# A helical minibinder against a Synechococcus monooxygenase domain

A phenylalanine, set beside a proline in a surface loop, was the most distinctive residue of this binding site. Around it lay further prolines and a rim of glutamates, glutamines and arginines. The target was an antibiotic biosynthesis monooxygenase domain protein from an unclassified Synechococcus, and the binder was a 74-residue miniprotein that faced it with two helices.

Target sequence: MSTCPSPPGPIAIEHLCFRVPPGGQAAFLEQDERVWGSALRRHPGFLGKEVWLDQEDPELVHLILRWASRADWKAFPSEQVEALDRQMRPFYVRLEQAKEYQLWQPGPSAGTGKQD

Starting binder sequence: SLKRELIRVRELMEQQRREFEEFLREEEESEEGPDEELVREFARLFEEAMRSLQQYYNSLLRRYRRNRRGGGDQ

A model of the two together, with the target as the first chain:
């Protein structure tokens, strides 16, 4: 009989909005994958990244990262973050926004009672 | 305005080139030596980005020149 682990804690969302040079979106995204791709995939708790291309301002690229927990995200070494960002700087004008959210998810349909 | 956008894009091209050249310098000077594949791909992508930015600048310049002939906007 297997034991199930406790449900994971809340998923943390990292939202980065970069302004890239006009026409440079593809180069930025390819460099982002080269620079960040393996580092993120190896880091415990990284769940995935989505890219949203802004339909109102074509210079804006939104990166939406999912983390198993805020703690996992914040454990990413600061020195490594800075080193990887240095490789990105020639490909973006500036970071317009960096925000975090907690992903809300409905709980299991277990009702309100406890099981004994 | 078109004139302000031309200035912005020119300054951006200069800034991006300085960032690229600094990266190359630091990679060449690293104790571990340059990662040749990293540098090659970095340069390829950077040249693609600069080519696109140059094309955008040229299109703005053509529009700016037409506007000056049509009515002057200083």
């Amino acid at each position: 009989m297997s034991t199930c682990p406790s449900p994971p804690g809340p998923i943390a969302i990292e939202h980065l909005c970069f302004r890239v040079p006009p026409g440079g979106q593809a180069a930025f995204l390819e460099q982002d994958e080269r620079v960040w791709g393996s580092a993120l995939r190896r880091h415990p708790g990284f769940l995935g990244k989505e890219v949203w291309l802004d339909q109102e301002d074509p210079e804006l690229v939104h990166l939406i990262l999912r983390w198993a927990s805020r703690a996992d995200w914040k454990a990413f070494p600061s020195e490594q973050v800075e080193a990887l960002d240095r490789q990105m700087r020639p490909f973006y004008v500036r970071l317009e926004q960096a925000k975090e959210y907690q992903l809300w998810q409905p709980g299991p349909s277990a009702g309100t009672g406890k099981q004994d | 305005s078109l004139k302000r956008e031309l200035i912005r894009v020119r300054e951006l091209m200069e800034q991006q080139r300085r960032e690229f050249e600094e990266f190359l310098r630091e990679e060449e000077e690293s104790e571990e030596g340059p990662d040749e594949e990293l540098v090659r791909e970095f340069a390829r992508l950077f040249e693609e980005a600069m080519r696109s930015l140059q094309q955008y600048y040229n299109s703005l310049l053509r529009r700016y020149r037409r506007n000056r002939r049509g009515g002057g906007d200083q």

All structures and effects described here were computed, by predicting each complex and comparing the interfaces, and none was measured. Each variant made a single change to the running best, initially the starting design, and was judged against it.

## F23N

The binder's Phe23, in the first helix, rested against Gln87 of the target and was changed to the smaller, polar asparagine. The variant scored far below the starting design, and no reliable bound arrangement was predicted. The position probably needed nonpolar surface to lay against the target's helix, which a short amide could hardly supply.

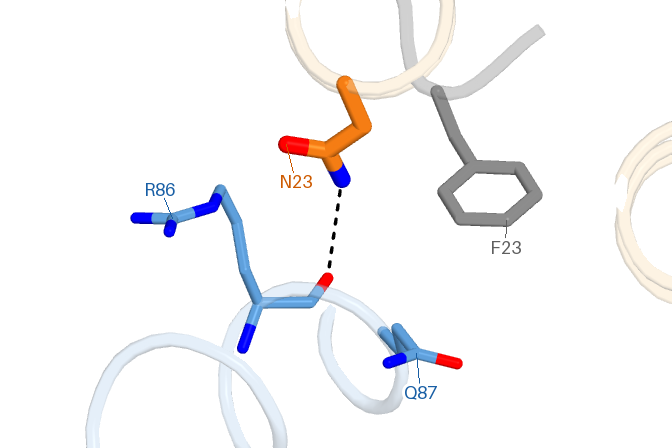
F23N beside target Arg86 and Gln87, with the old side chain in gray, the new one in orange and the target's residues in blue. Throughout, dashed lines are the polar contacts of just the one model drawn; a bond that most other predictions lack is treated as absent in the text.

## E41L

In the binder's second helix, Glu41 lay against the target's Arg34. Its replacement by leucine was predicted to diminish binding greatly, and the binder's placement became uncertain. Although the original contact was not a salt bridge, a carboxylate may have suited the arginine's positive surroundings better than a hydrocarbon did.

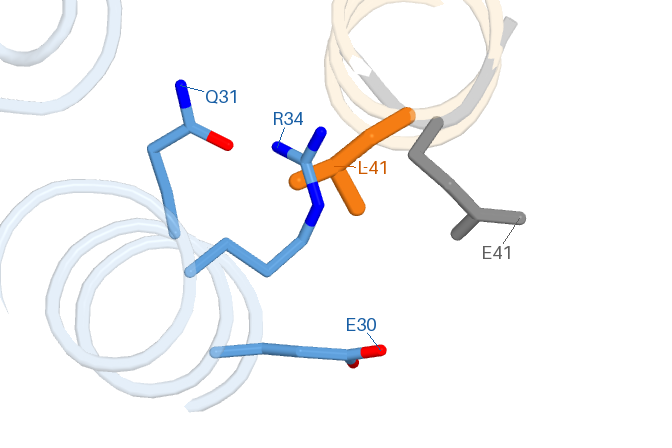
E41L, overlaid on the earlier pose, with target Glu30, Gln31 and Arg34.

## Y56W

Tyr56, farther along the binder's second helix, touched the target's Pro22 and was enlarged to tryptophan. The predicted effect was strongly negative, with no dependable complex to inspect. Aromatic rings often pair well with proline, but the fused rings of tryptophan may have been the wrong shape for this edge of the site.

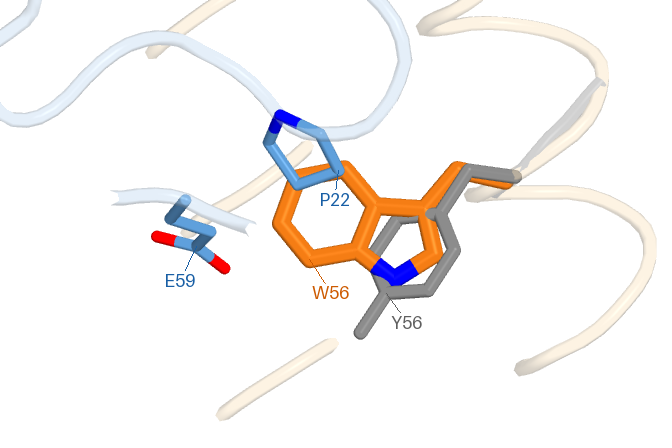
Y56W, overlaid on the earlier pose, with target Pro22 and Glu59.

## E5D

Glu5, early in the binder's first helix, sat close to the like charge of the target's Glu59. Aspartate kept that charge on a shorter side chain. This variant scored far below the starting design, which remained the running best. Its contacts could not be assigned with confidence, and those of glutamate did not explain so large a loss.

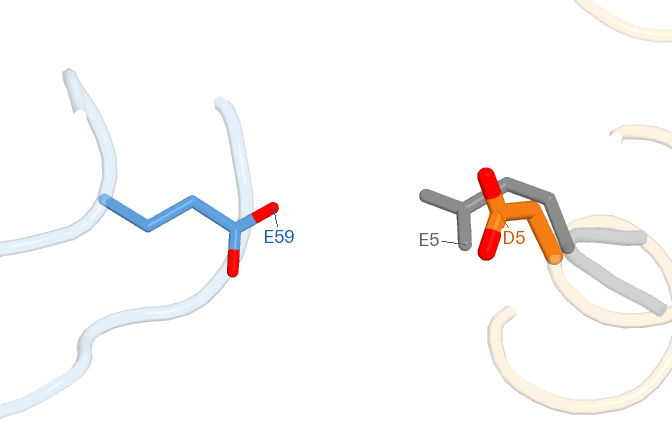
E5D, overlaid on the earlier pose, with target Glu59.

## L45V

From the middle of the second helix, the binder's Leu45 contacted the target's Glu30, Gln31 and Phe91, the loop phenylalanine. Shortening it to valine was predicted to boost binding greatly, and the variant became the running best.

Val45 still met Glu30 and Phe91, but touched the target's Ala27 in place of Gln31. Elsewhere, the binder's Gln16 gained a hydrogen bond to the backbone of Phe91. A compact nonpolar side chain plausibly fitted better between the target's helix and loop, letting the rest of the binder settle.

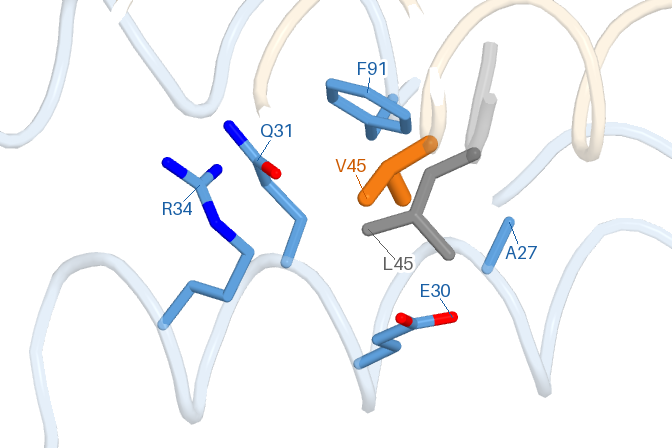
L45V with target Ala27, Glu30, Gln31, Arg34 and Phe91.

## Y56W

With Val45 in place, the binder's Tyr56 still leaned on the target's Pro22, and tryptophan was tried in this new setting. The variant fell far below the running best and could not be placed reliably on the target. A similar loss in both backgrounds suggested a local problem of fit, independent of position 45.

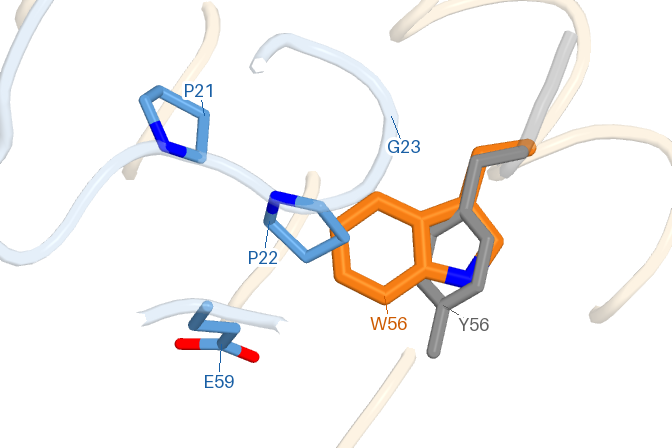
Y56W, overlaid on the earlier pose, with target Pro21, Pro22, Gly23 and Glu59.

## Y56H

Histidine offered a smaller, more polar ring where the binder's Tyr56 met the target's Pro22. The change was predicted to diminish binding sharply, leaving the geometry of the complex in doubt. Excess bulk could not account for this result. Histidine may instead have lacked the reach or the hydrocarbon surface to cover the proline.

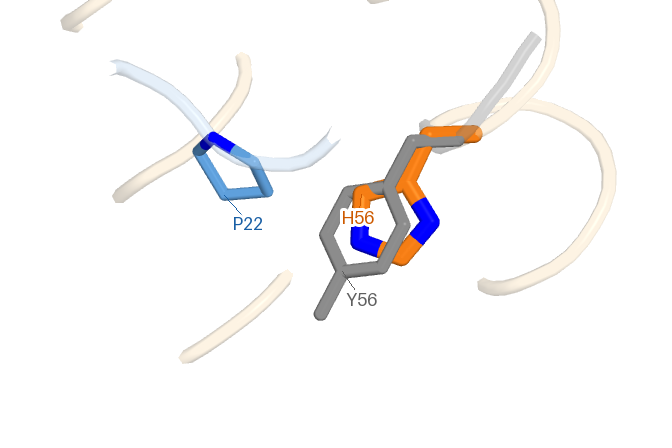
Y56H, overlaid on the earlier pose, with target Pro22.

## R8E

Arg8, in the binder's first helix, formed a salt bridge with the target's Glu59. Reversing its charge with glutamate had a large negative predicted effect, and no trustworthy docking emerged. The change presumably turned an attraction into a repulsion, in a spot where the binder's Glu5 already brought negative charge near Glu59.

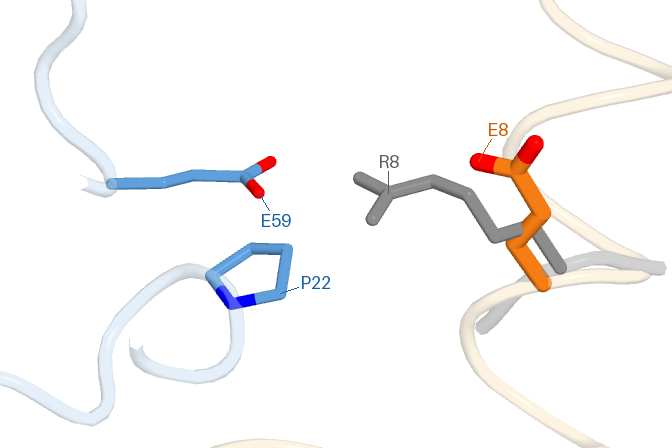
R8E, overlaid on the earlier pose, with target Pro22 and Glu59.

## Q16L

The binder's Gln16, in the first helix, touched the target's Pro21 and Pro90 and hydrogen-bonded to the backbone of Phe91 and Tyr92. With leucine in its place, the design scored far below the running best and its bound position was unresolved. Leucine has no side-chain donor or acceptor, so it probably left the loop's backbone groups without a partner.

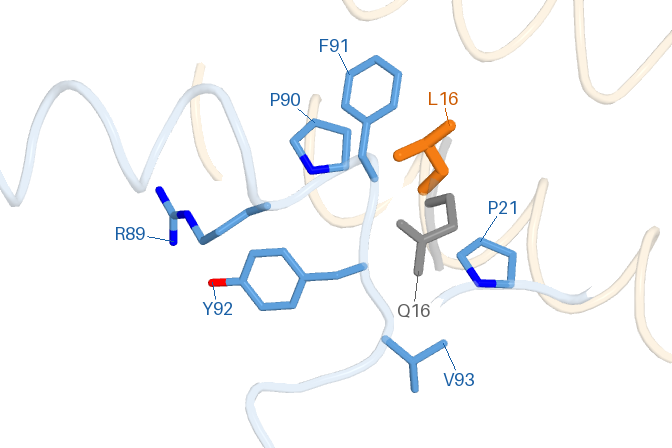
Q16L with target Pro21 and the stretch from Arg89 to Val93.

## L53M

Leu53, in the binder's second helix, lay across the target's Pro21 and Pro22 and was changed to methionine. The predicted effect was positive, and Met53 joined Val45 in the running best. Methionine contacted only Pro21, so the gain did not come from reaching more of the target. Its flexible, unbranched chain may have fitted that proline more comfortably, though the contacts alone did not establish this.

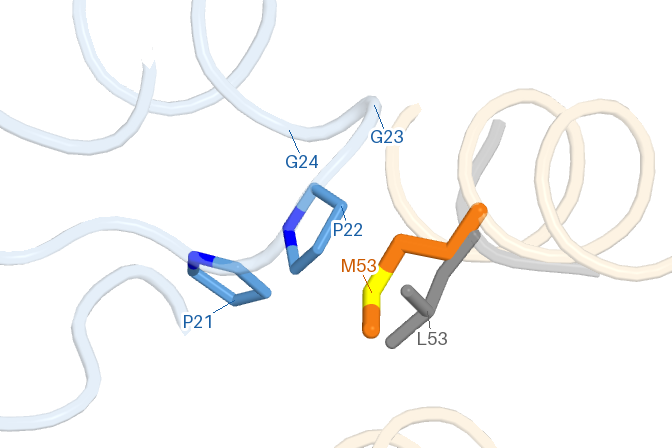
L53M with target Pro21, Pro22, Gly23 and Gly24.

## E19H

The binder's Glu19, in the first helix, rested on the target's Arg89 and Pro90. A histidine here scored about level with the running best and was not carried forward. His19 touched the same residues, which suggested that covering this part of the target did not depend on a negative charge, despite the nearby arginine.

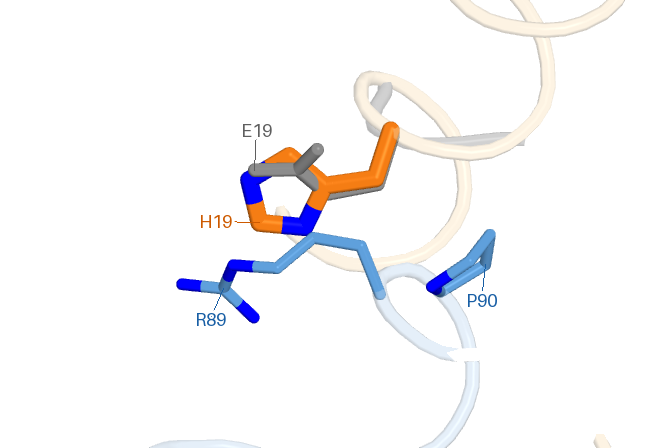
E19H with target Arg89 and Pro90.

## F23I

In the running best, the binder's Phe23 contacted both Arg86 and Gln87 of the target. Changing it to isoleucine left predicted binding essentially unaltered, and phenylalanine stayed. Ile23 met the target's Arg86 and Pro90, while the binder's Gln16 lost its hydrogen bond to the Phe91 backbone. Taken with the asparagine variant, this implied that nonpolar bulk mattered more here than an aromatic ring.

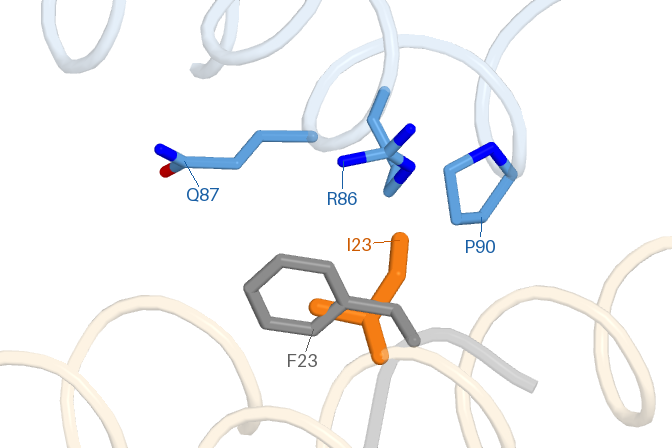
F23I with target Arg86, Gln87 and Pro90.

## F42N

Phe42, in the binder's second helix, sat against the target's Gln87, Pro90 and Phe91 and was replaced by asparagine. The variant scored above the running best and succeeded it.

Asn42 gave up the contacts with Pro90 and Phe91, stayed against Gln87, and formed hydrogen bonds to the target's Gln31, Arg34 and Gln87. The binder's Leu38 now reached Gln87 as well, and its Gln16 exchanged a backbone hydrogen bond to Phe91 for one to Pro90. The small amide apparently satisfied polar neighbours to which a phenyl ring offered little, and this, with the accompanying adjustments, seemed to outweigh the lost packing.

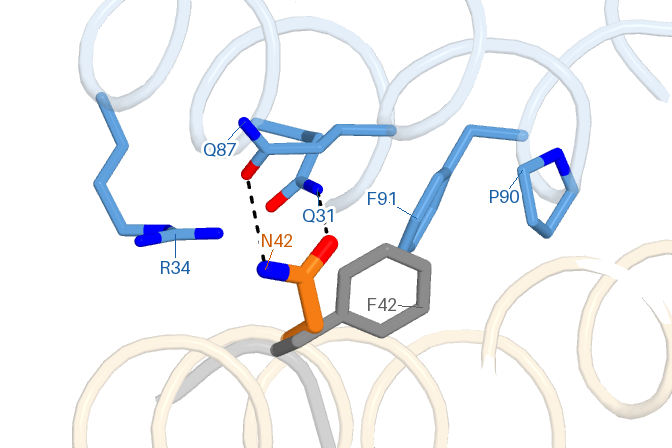
F42N with target Gln31, Arg34, Gln87, Pro90 and Phe91.

## N42Y

The binder's new Asn42, hydrogen-bonded to the target's Gln31, Arg34 and Gln87, was changed to tyrosine, which combines a ring with a polar tip. A steep drop in binding was predicted, without a credible model of the complex, and asparagine was retained. Tyrosine probably could not reproduce the amide's hydrogen bonds, and its hydroxyl may have made it too long for a space that had accommodated phenylalanine.

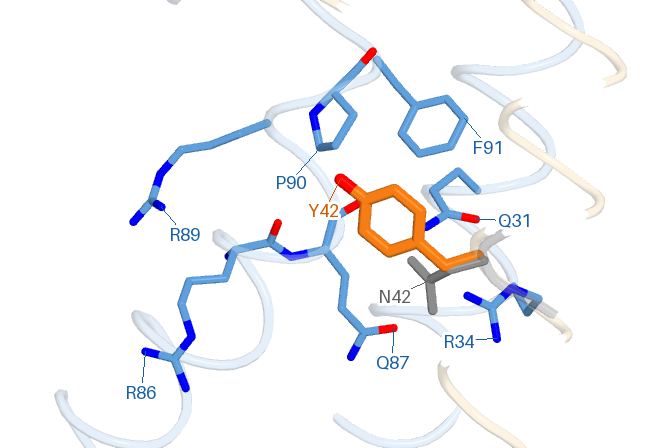
N42Y, overlaid on the earlier pose, with target residues including Gln31, Arg34, Gln87, Pro90 and Phe91.

## Q16H

The binder's Gln16 now bonded to the backbone of the target's Pro90 and Tyr92 while touching Pro21 and Pro90. Histidine, which can also donate and accept hydrogen bonds, took its place. The predicted effect was strongly negative, and the new contacts were too uncertain to interpret. Since both leucine and histidine fared poorly, the loop appeared to require the particular reach and geometry of glutamine's amide.

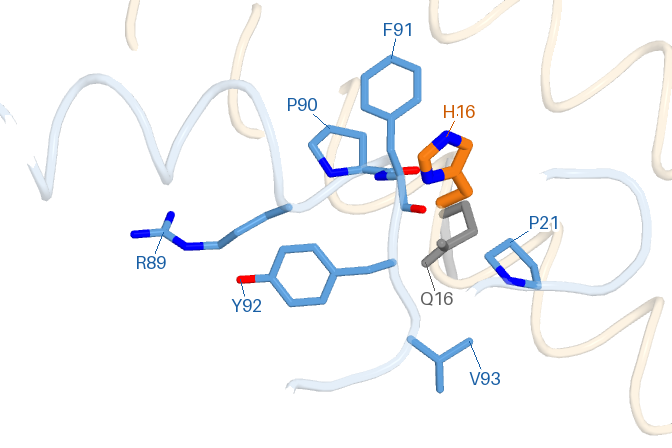
Q16H, overlaid on the earlier pose, with target Pro21 and the stretch from Arg89 to Val93.

## E48D

Glu48, in the binder's second helix, lay near the similarly charged Glu30 of the target. Shortening it to aspartate made no appreciable difference to predicted binding, so the running best stood. Asp48 remained close to Glu30, and any repulsion between the positions probably persisted.

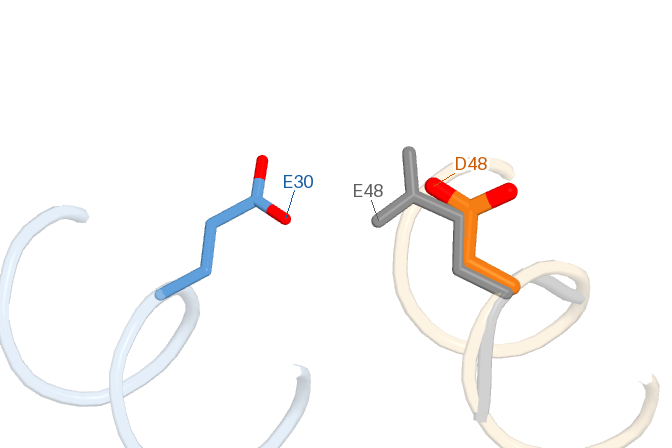
E48D with target Glu30.

## Y56K

The binder's Tyr56, still against the target's Pro22, was changed to the flexible, positively charged lysine. This variant scored on a par with the running best and was not adopted. Lys56 kept the contact with Pro22, the binder's Val9 also reached that proline, and its Gln16 lost the hydrogen bond to the target's Pro90 backbone. Lysine's methylene chain may have adapted to the proline in a way that the rigid rings of tryptophan and histidine could not, although those were tested in earlier backgrounds.

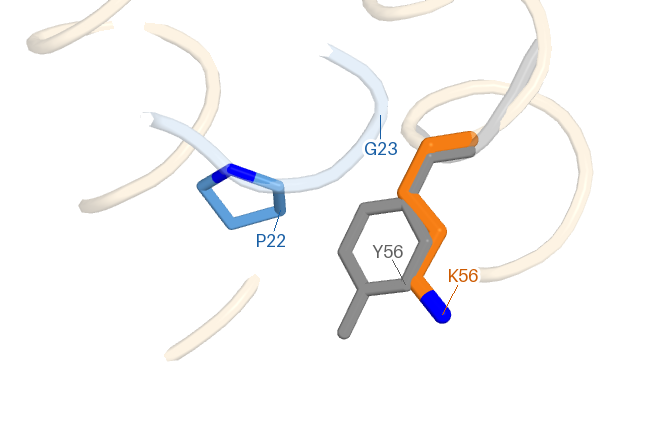
Y56K with target Pro22 and Gly23.

## The resulting design

The best design overall carried L45V, L53M and F42N. It scored far above the starting design, and its interface was predicted with confidence.

Final binder sequence: SLKRELIRVRELMEQQRREFEEFLREEEESEEGPDEELVRENARVFEEAMRSMQQYYNSLLRRYRRNRRGGGDQ

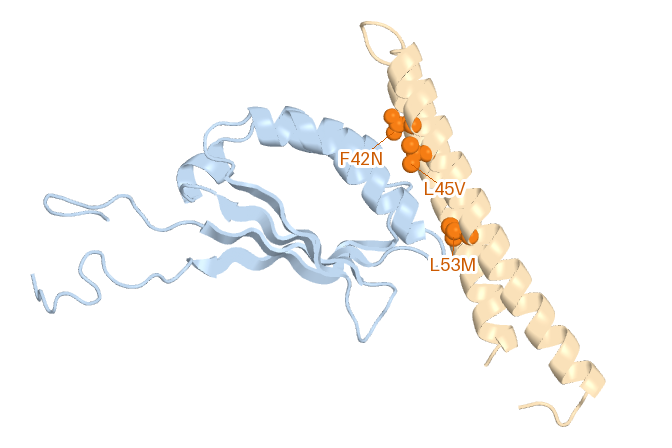
The whole final complex, with the target in pale blue, the binder in pale orange and the side chains that differ from the start as orange spheres.

## What the target asked of a binder

The predictions favored a binder that met the target's Pro90 to Tyr92 loop with both hydrogen bonds and nonpolar surface. On the binder, Gln16 engaged the loop backbone, while Phe20, Val45, Phe46 and Ala49 covered Pro90 and Phe91. Among those nonpolar positions only 45 was varied, and there compact valine was much preferred to leucine. Nearby, position 42 did best with a small amide facing the target's Gln31, Arg34 and Gln87.

Around this centre, the favored binder had a sizeable nonpolar residue at 23, methionine at 53 against the target's Pro21, and tyrosine or lysine at 56 against Pro22. It also kept complementary charges, with Arg8 opposite the target's Glu59 and Glu41 beside its Arg34. Histidine at 19 and aspartate at 48 were tolerated without benefit.

The changes to avoid, according to the predictions, were leucine or histidine at 16, charge reversal at 8, leucine at 41, asparagine at 23, tyrosine at 42, tryptophan or histidine at 56 and, for unclear reasons, aspartate at 5. The same change from phenylalanine to asparagine was strongly disfavored at 23 and favored at 42, which suggested giving up nonpolar contact only where the target had hydrogen-bonding partners within reach.